# Reshaping a nanobody interface on a lytic transglycosylase

The starting design was a 122-residue nanobody, modelled against the N-terminal helix of a lytic transglycosylase from Burkholderiales. The target sequence may represent a single domain of that protein. Every structure here was computed, and every gain, loss or lack of change in binding is an estimate rather than a measurement.

Target: MDVTSFIALAAVCAPLVHASTARAIVSTESTFNPNAIGVVAGNLTRQPRNPQEALATARSLRDQKRNFSVGLAQINVSNLDRFGLSLEDGFDSCKNLQAMQAVLTECFDRAGPVDGSQGALRRALSCYYSGNFTTGFRHGYVDRVVSDARKTARAPP

Starting nanobody: DVQLVESGGGSVQAGGSLRLSCAASGRTSSILIMAWFRQAPGKEREFVVAINWSNGITSYADSVKGRFTISVDNAKDTVYLQMNSLKPEDTAVYYCAALVLSRGGSDLKLYWGLGTQVTVSS

Structure prediction before any mutation:
């Protein structure tokens, strides 16, 4: 999916997430690939080439009880289950971004108030990445997302 | 395929108003999102506003919030952009865009109108 299409989609499917943040997360997670599958502690031989292959691959991984994430924002199957979303829903671009917003909002709530800084955003991003407030910093995820978001926010003349 | 035709552009003085229209035709039942983008000379095309075609949820760029309003006439497959309190920096070609669903819901294609010129003089 090109970035212009993503901007329009995220604006209405994840309106509570700042546009530069949503773009940076999805750029980092899938490079805007709505059919992307990320397997924890493993790799696919190749990424799915179309929606039908993506869904078939994800169903096979679920049958193998693997830990994996799907779609634009790489929503983990445990979060799909928790939100009552199917694998097919996870590859629906709008529903995927709605789930991203839900997870990130929960992570902001867990991060708590942080005076006069971007601290809450950074903690929320680590929580989004790993469920905790440390691993996303240690693995460099937070820095990648924040750097991309700041570059995008400052790009206009 | 979806075809988009913009109208309503023109020249106004700062503080004035314009109303843009975008009429959609073709596979309009498959439209997920209608949006307006704009491009000033020498600049990249930038997001202005989007609306979810089915539920009416809207989102505006910060630079236009409170001044611009998007609306939909589903019976005519048309979106409108009411532009108030116009500023010289709003001068651009305004493009209507439609994000269209295909089979499976994860195949999205973006369609563009030809654009309509808006000029705001000081």
């Amino acid at each position: 999916m090109d970035v212009t299409s993503f901007i329009a989609l995220a604006a209405v499917c994840a309106p509570l997430v700042h546009a530069s943040t949503a773009r940076a997360i999805v750029s980092t997670e899938s490079t805007f690939n709505p059919n992307a599958i990320g397997v924890v502690a493993g790799n696919l031989t190749r990424q799915p080439r179309n929606p039908q292959e993506a869904l078939a691959t994800a169903r096979s991984l679920r049958d193998q009880k693997r830990n994996f994430s799907v779609g634009l924002a790489q929503i983990n199957v445990s979060n799909l289950d928790r939100f009552g979303l199917s694998l097919e829903d996870g590859f629906d671009s709008c529903k995927n971004l709605q789930a991203m917003q839900a997870v990130l909002t929960e992570c902001f709530d867990r991060a708590g108030p942080v005076d006069g800084s971007q601290g809450a955003l950074r903690r929320a991003l680590s929580c989004y990445y790993s469920g905790n407030f440390t691993t996303g910093f240690r693995h460099g995820y937070v820095d990648r997302v924040v750097s991309d978001a700041r570059k995008t926010a400052r790009a206009p003349p | 395929d979806v075809q988009l035709v913009e109208s309503g552009g023109g020249s106004v003085q700062a503080g004035g108003s314009l109303r843009l229209s975008c009429a959609a035709s073709g596979r309009t039942s498959s439209i997920l999102i209608m949006a307006w983008f704009r491009q000033a000379p020498g600049k990249e095309r930038e997001f202005v506003v989007a609306i979810n075609w089915s539920n009416g949820i809207t989102s505006y760029a910060d630079s236009v919030k409170g001044r611009f309003t998007i609306s939909v006439d589903n019976a005519k497959d048309t979106v409108y952009l009411q532009m108030n309190s116009l500023k010289p920096e709003d001068t651009a070609v305004y493009y209507c865009a439609a994000l269209v669903l295909s089979r499976g819901g994860s195949d999205l294609k973006l369609y563009w109108g030809l654009g309509t010129q808006v000029t705001v003089s000081s």

Residues are numbered sequentially along each chain, without an antibody numbering scheme. The nanobody's I33 in CDR1 lay across the target's A8, L9 and V12. In CDR2, N52 rested on target V12, while S59 touched target A11 and hydrogen-bonded to its backbone. From CDR3, L99, L108 and L110 covered the target's M1, T4, S5 and L9. The framework also took part, with F37 and W112 against target T4, F47 against I7 and A11, and K43 against P157.

Each variant was built on the current lead, the best design up to that point, and compared with it. Mutations always refer to the nanobody.

## CDR1 and CDR2 along the helix

The first variant was I33Y+D107F. I33 lay on the target's A8, L9 and V12, while D107 only grazed target P51. Under this pair, predicted binding was far worse. No reliable pose emerged, so the new contacts were unknown. Tyrosine may have been too bulky to sit against the helix, but the variant could not separate that from the effect of D107F.

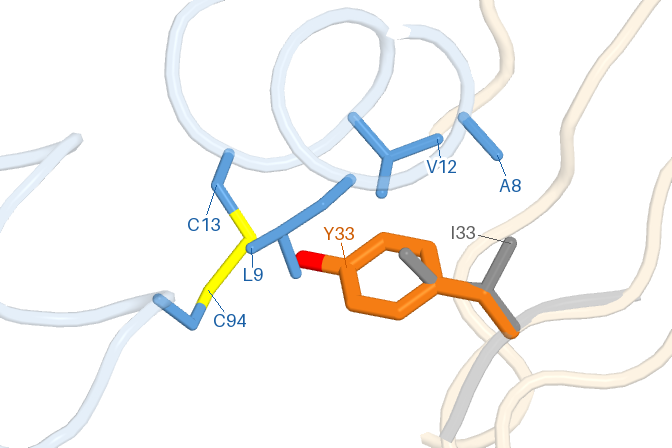
I33Y is overlaid on the earlier pose near target A8, L9 and V12, with the old side chain in gray, the new one in orange and target residues in blue. Dashes in these pictures mark polar contacts in a single prediction; only those that persist from model to model count as bonds in the text.

I51L changed a CDR2 residue that just brushed target V12. It had essentially no effect on modelled binding, and the starting design remained the lead. Leucine made the same faint contact, suggesting that this marginal position accepted either hydrophobic shape.

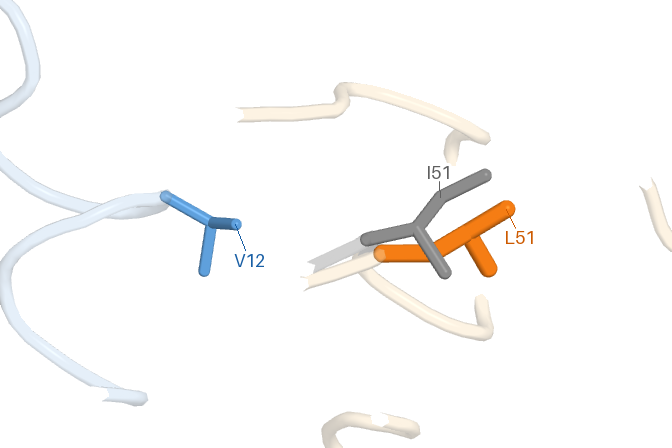
I51L is shown beside target V12.

S59I replaced the serine that touched target A11 and hydrogen-bonded to its backbone. The computed effect on binding was strongly unfavorable, and the nanobody could not be placed with confidence. Isoleucine has no side-chain hydrogen-bond donor, so it probably sacrificed that bond while adding branched bulk close to the helix.

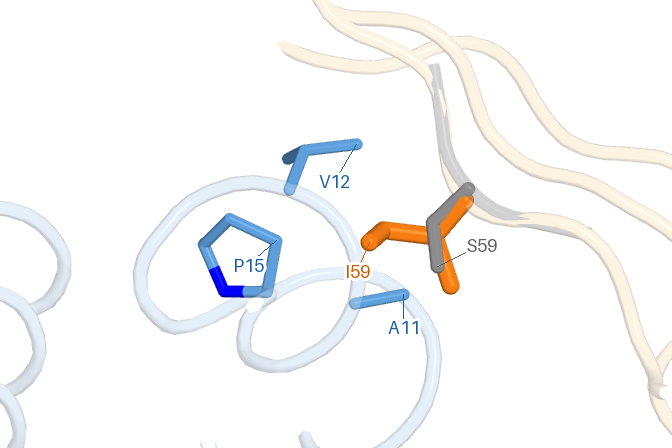
S59I is overlaid on the earlier pose near target A11, V12 and P15.

## CDR3 and the center of the binding face

L101K altered a CDR3 leucine that had no consistent contact with the target. Engineered into the current lead, the mutation was predicted to tighten binding greatly, and it was carried forward. The lysine had no consistent contact either, so the contacts did not explain the gain. A charged side chain may have suited an exposed loop position better than a hydrophobic one.

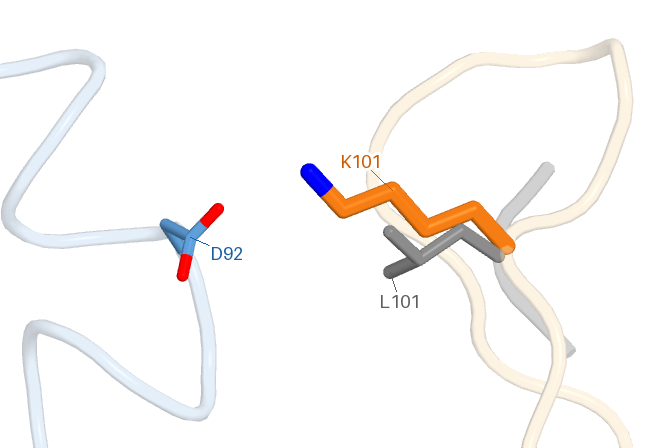
L101K is shown with target D92.

I33V removed one carbon from the side chain covering target A8, L9 and V12. On this prediction, it would make binding stronger, and it joined L101K in the lead. Valine reached the same three residues, leaving no obvious cause for the gain. Its shape may have settled against this nonpolar patch more easily than that of isoleucine.

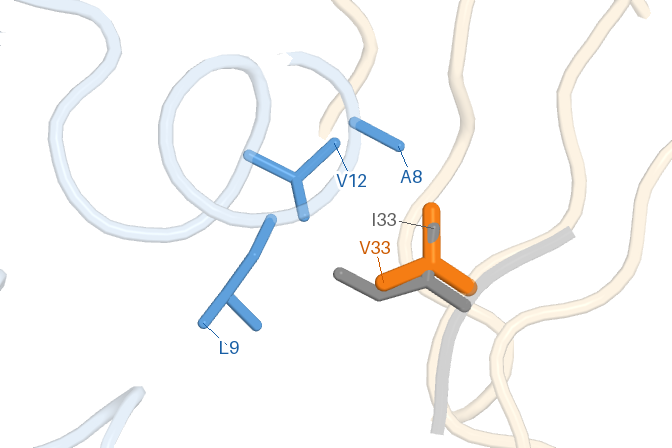
I33V is shown against target A8, L9 and V12.

L108W changed a leucine that rested on target L9 in the current lead. Compared with that lead, it was predicted to reduce affinity and was dropped. Tryptophan met target M1 instead of L9, and the nanobody's L110 picked up target S5. These contacts apparently did not make up for the lost leucine-to-leucine fit.

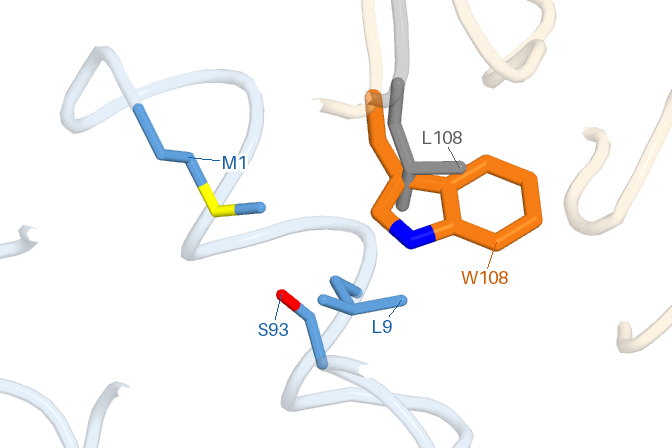
L108W is shown with target M1, L9 and S93.

V33Y came next, at the valine lying over target A8, L9 and V12. Under V33Y, computed binding was much worse, and no dependable pose was found. This time tyrosine was the only change, which strengthened the inference that an aromatic ring was too large for the space over the helix.

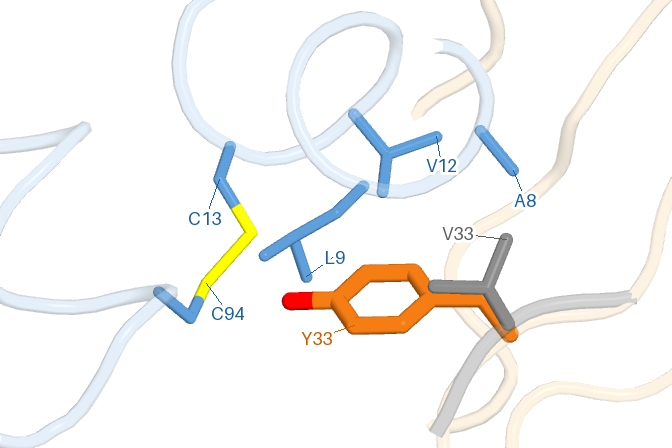
V33Y is overlaid on the earlier pose near target A8, L9 and V12.

A50Y replaced a CDR2 alanine that lightly touched target A8, A11 and V12. It sharply weakened predicted binding and left the pose uncertain. Light contact does not necessarily mean spare room: the helix probably passed so close that a tyrosine could not fit beneath it.

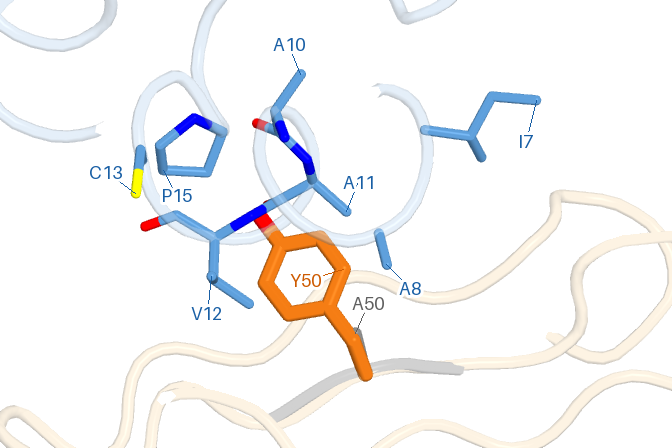
A50Y is overlaid on the earlier pose near target A8, A11 and V12.

## The two ends of the helix

L110S changed the leucine that sat against target T4, near the start of the helix. Its computed effect on binding was about neutral, so the lead kept leucine. Serine only skimmed target D2 and S5, while the nanobody's F47 gained contact with target A8. The leucine seemed dispensable, perhaps because this end of the helix was fairly polar.

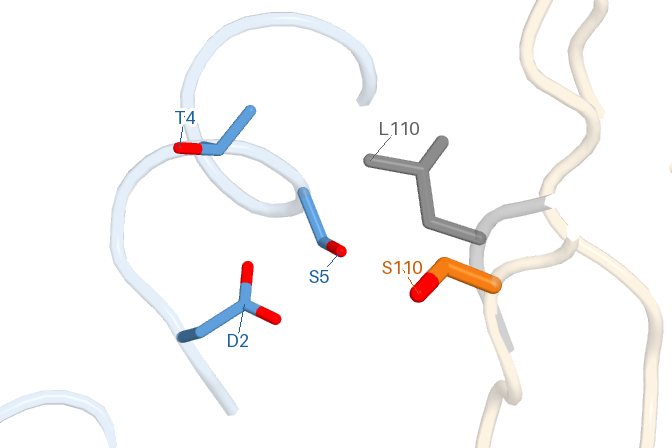
L110S is shown with target D2, T4 and S5.

N52V+I57Y altered CDR2 at the other end, where N52 leaned on target V12 and I57 grazed V12 and P15. Introduced into the current lead, the pair was predicted to loosen binding severely. No trustworthy pose resulted. Losing the polar amide or adding the ring could have upset the fit, and neither mutation was tried alone.

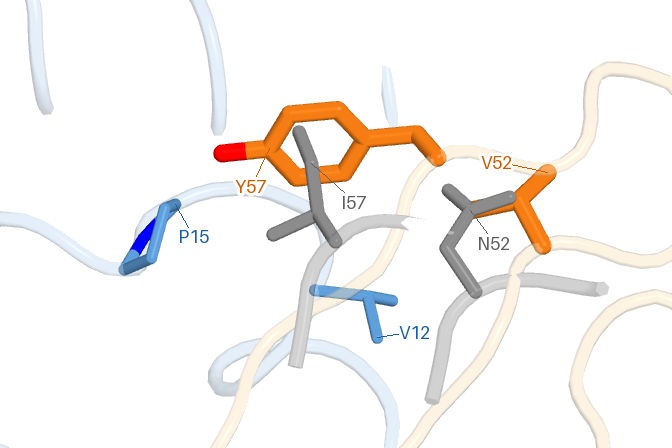
N52V+I57Y is shown near target V12 and P15.

## The helix-facing core and its CDR3 border

A50F+S106L combined a change at the alanine skimming target A8, A11 and V12 with one at a CDR3 serine touching target P51. On this prediction, the pair would make binding far weaker. The complex again lacked a reliable pose. Crowding at position 50 would agree with the A50Y result, although S106L may have contributed.

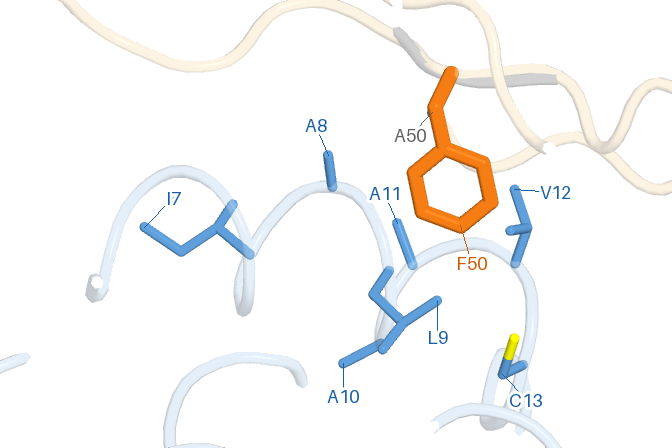
A50F is overlaid on the earlier pose near target A8, A11 and V12.

V33H+A50I changed two residues facing the same stretch of helix: V33 covered target A8, L9 and V12, and A50 brushed A8, A11 and V12. Compared with the current lead, this variant was predicted to lose much of its affinity, and its placement was uncertain. Both side chains grew, and histidine brought polarity to a nonpolar patch. Either change could have been responsible.

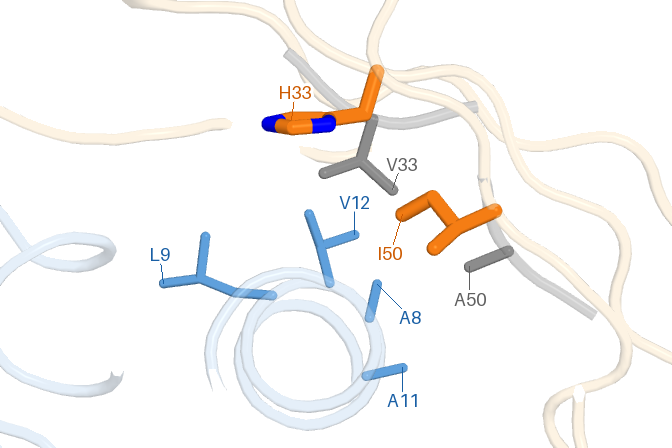
V33H+A50I is shown with target A8, L9, A11 and V12.

L99V shortened the CDR3 side chain that lay against target S5 and L9. Under this mutation, modelled binding was worse, and it was not kept. Valine made only glancing contact with target S5 and A8 and no longer reached L9. The position appeared to need leucine's extra length.

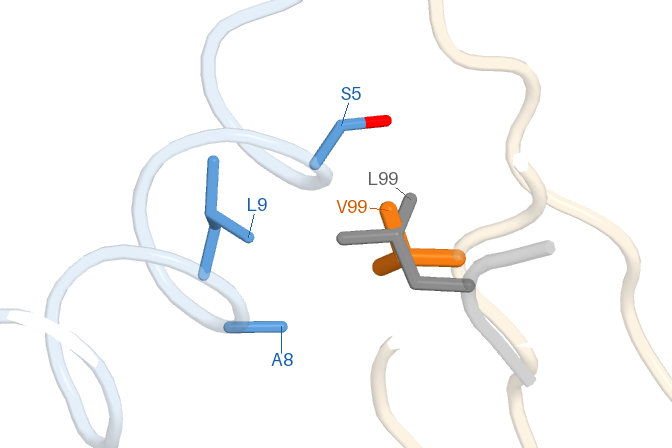
L99V is shown with target S5, A8 and L9.

V33L+L108V changed two residues that shared target L9, with V33 also covering A8 and V12. The pair greatly weakened predicted binding. L33 retained all three contacts, whereas V108 lost L9 and only brushed target M1. That made position 108 the likelier cause, though this variant alone could not establish it.

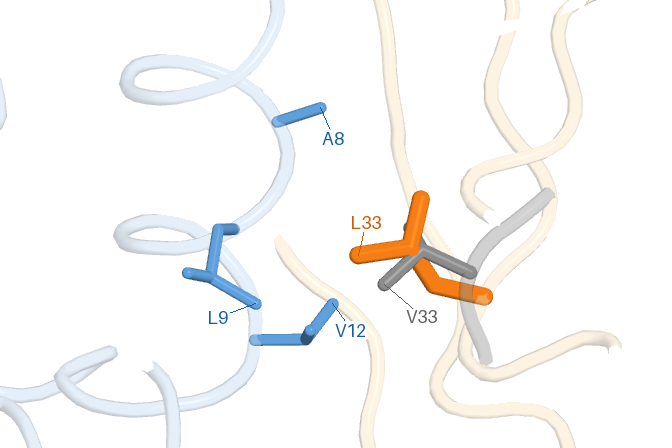
V33L, from the paired variant, is shown against target A8, L9 and V12.

V33L was then tried alone, again replacing the valine over target A8, L9 and V12. Its predicted effect on binding was roughly nil, and valine stayed in the lead. Leucine held the same contacts, although the nanobody's L99 lost target S5. Since leucine was tolerated here, the previous loss probably came from L108V, either by itself or in combination. Leucine and isoleucine are the same size, so shape seemed to matter at position 33 as well as volume.

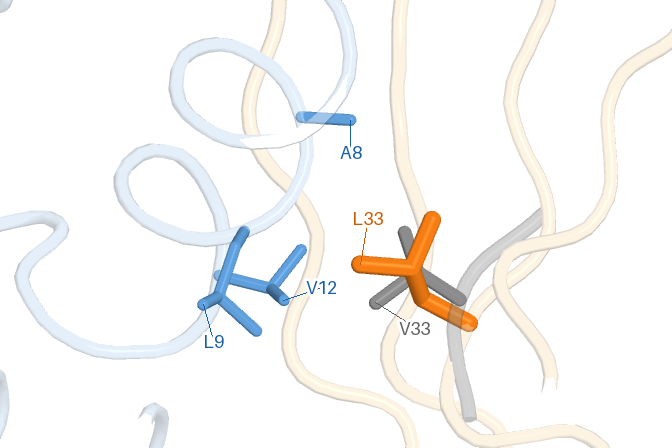
V33L is shown against target A8, L9 and V12.

L110F put an aromatic ring in place of the leucine next to target T4. Built into the current lead, it was predicted to loosen binding substantially. Phenylalanine touched target S5 and A8 as well as T4, so broader contact did not mean a better design. Given that serine was tolerated, the ring may have wedged against the helix and disturbed the surrounding fit.

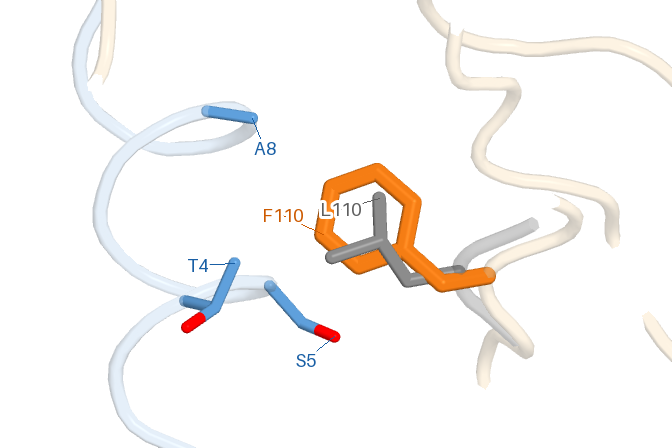
L110F is shown with target T4, S5 and A8.

## The CDR3 tip and the CDR2 edge

S102G+G104Y changed two CDR3 residues, neither of which had a lasting contact with the target. On this prediction, the pair would make binding stronger, and both mutations entered the lead. G102 remained out of contact, but Y104 settled against target P51 and Q52. The nanobody's K101 now formed a salt bridge with target D92, and G105 hydrogen-bonded through its backbone to target S93, including a backbone-to-backbone bond.

Aromatic rings often stack well on proline, and glycine allows backbone angles that other residues disfavor. Together the mutations may have let the loop lie against a second patch of the target, but their separate contributions were unknown.

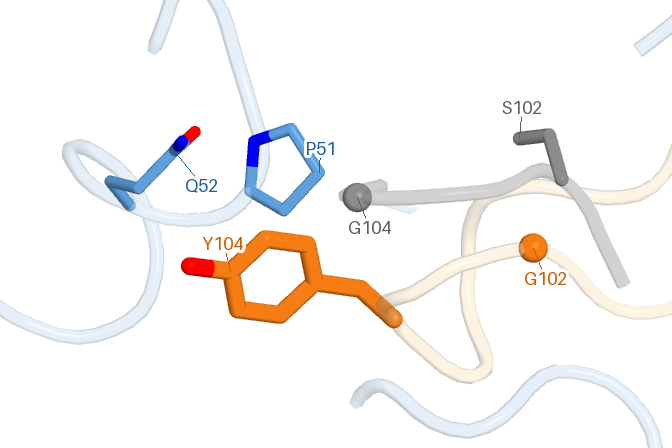
S102G+G104Y is shown near target P51 and Q52, with the two binders superimposed.

S59R+S106I replaced two hydrogen-bonding serines. S59 bonded to the backbone of target A11, while S106 now touched target P34 and bonded to N35. Compared with the current lead, the pair was predicted to reduce affinity and was set aside.

R59 still touched target A11 but bonded to the backbone of P15 and V17 instead. I106 moved to target P51 and F91, giving up the N35 bond. The K101 salt bridge, the Y104 contact with P51 and the backbone-to-backbone bond from G105 all disappeared. Isoleucine may have displaced the loop by competing for P51, although a contribution from S59R could not be excluded.

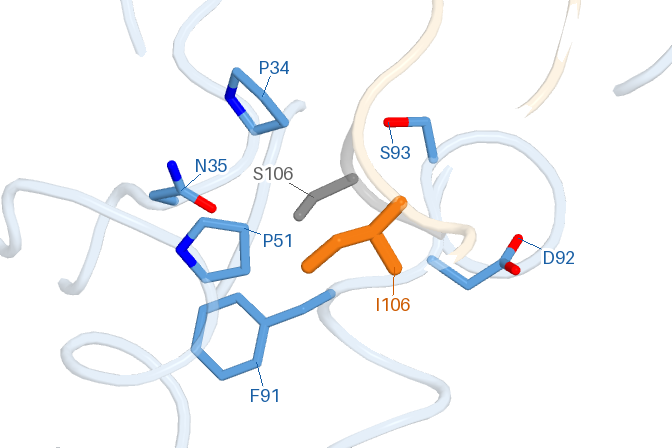
S106I is shown with target P34, N35, P51, F91, D92 and S93.

## The complete interface

The best design overall carried I33V+L101K+S102G+G104Y. Its predicted binding was far better than that of the starting design, and its interface was modelled with confidence.

Final nanobody: DVQLVESGGGSVQAGGSLRLSCAASGRTSSILVMAWFRQAPGKEREFVVAINWSNGITSYADSVKGRFTISVDNAKDTVYLQMNSLKPEDTAVYYCAALVKGRYGSDLKLYWGLGTQVTVSS

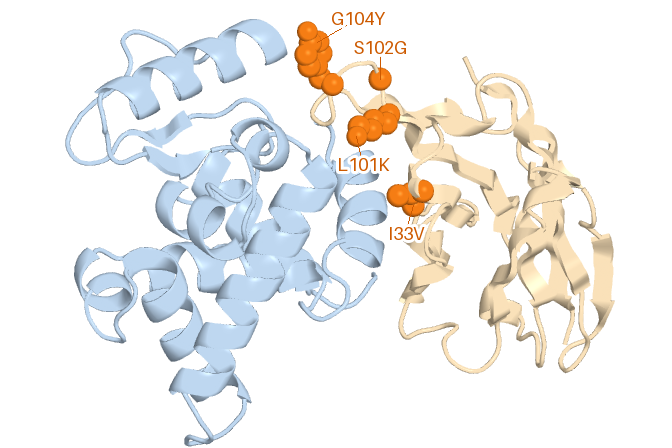
The whole final complex is shown with the target in pale blue, the nanobody in pale orange and the side chains that differ from the start as orange spheres.

Against the target's N-terminal helix, the predictions favored a close aliphatic fit. Nanobody position 33 did best with valine or leucine over target A8 and V12, and leucines at 99 and 108 gave the reach to cover target L9. A50 stayed small, and S59 supplied a hydrogen bond to the backbone of target A11. F37, F47, N52 and W112 completed this face, though their individual importance was not tested. Positions 51 and 110 were more forgiving, accepting leucine and serine respectively.

At the second patch, the predictions favored a CDR3 with lysine at 101 facing target D92, glycine at 102 together with tyrosine at 104 against target P51 and Q52, the G105 backbone bonded to target S93, and serine at 106 bonded to target N35.

They disfavored aromatic rings at nanobody positions 33, 50, 108 and 110, shortening the leucine at 99 and probably the one at 108, and replacing a hydrogen-bonding serine with a hydrophobic residue, most clearly at 59. The added bulk that they favored lay at the CDR3 tip, away from the closely fitted helix.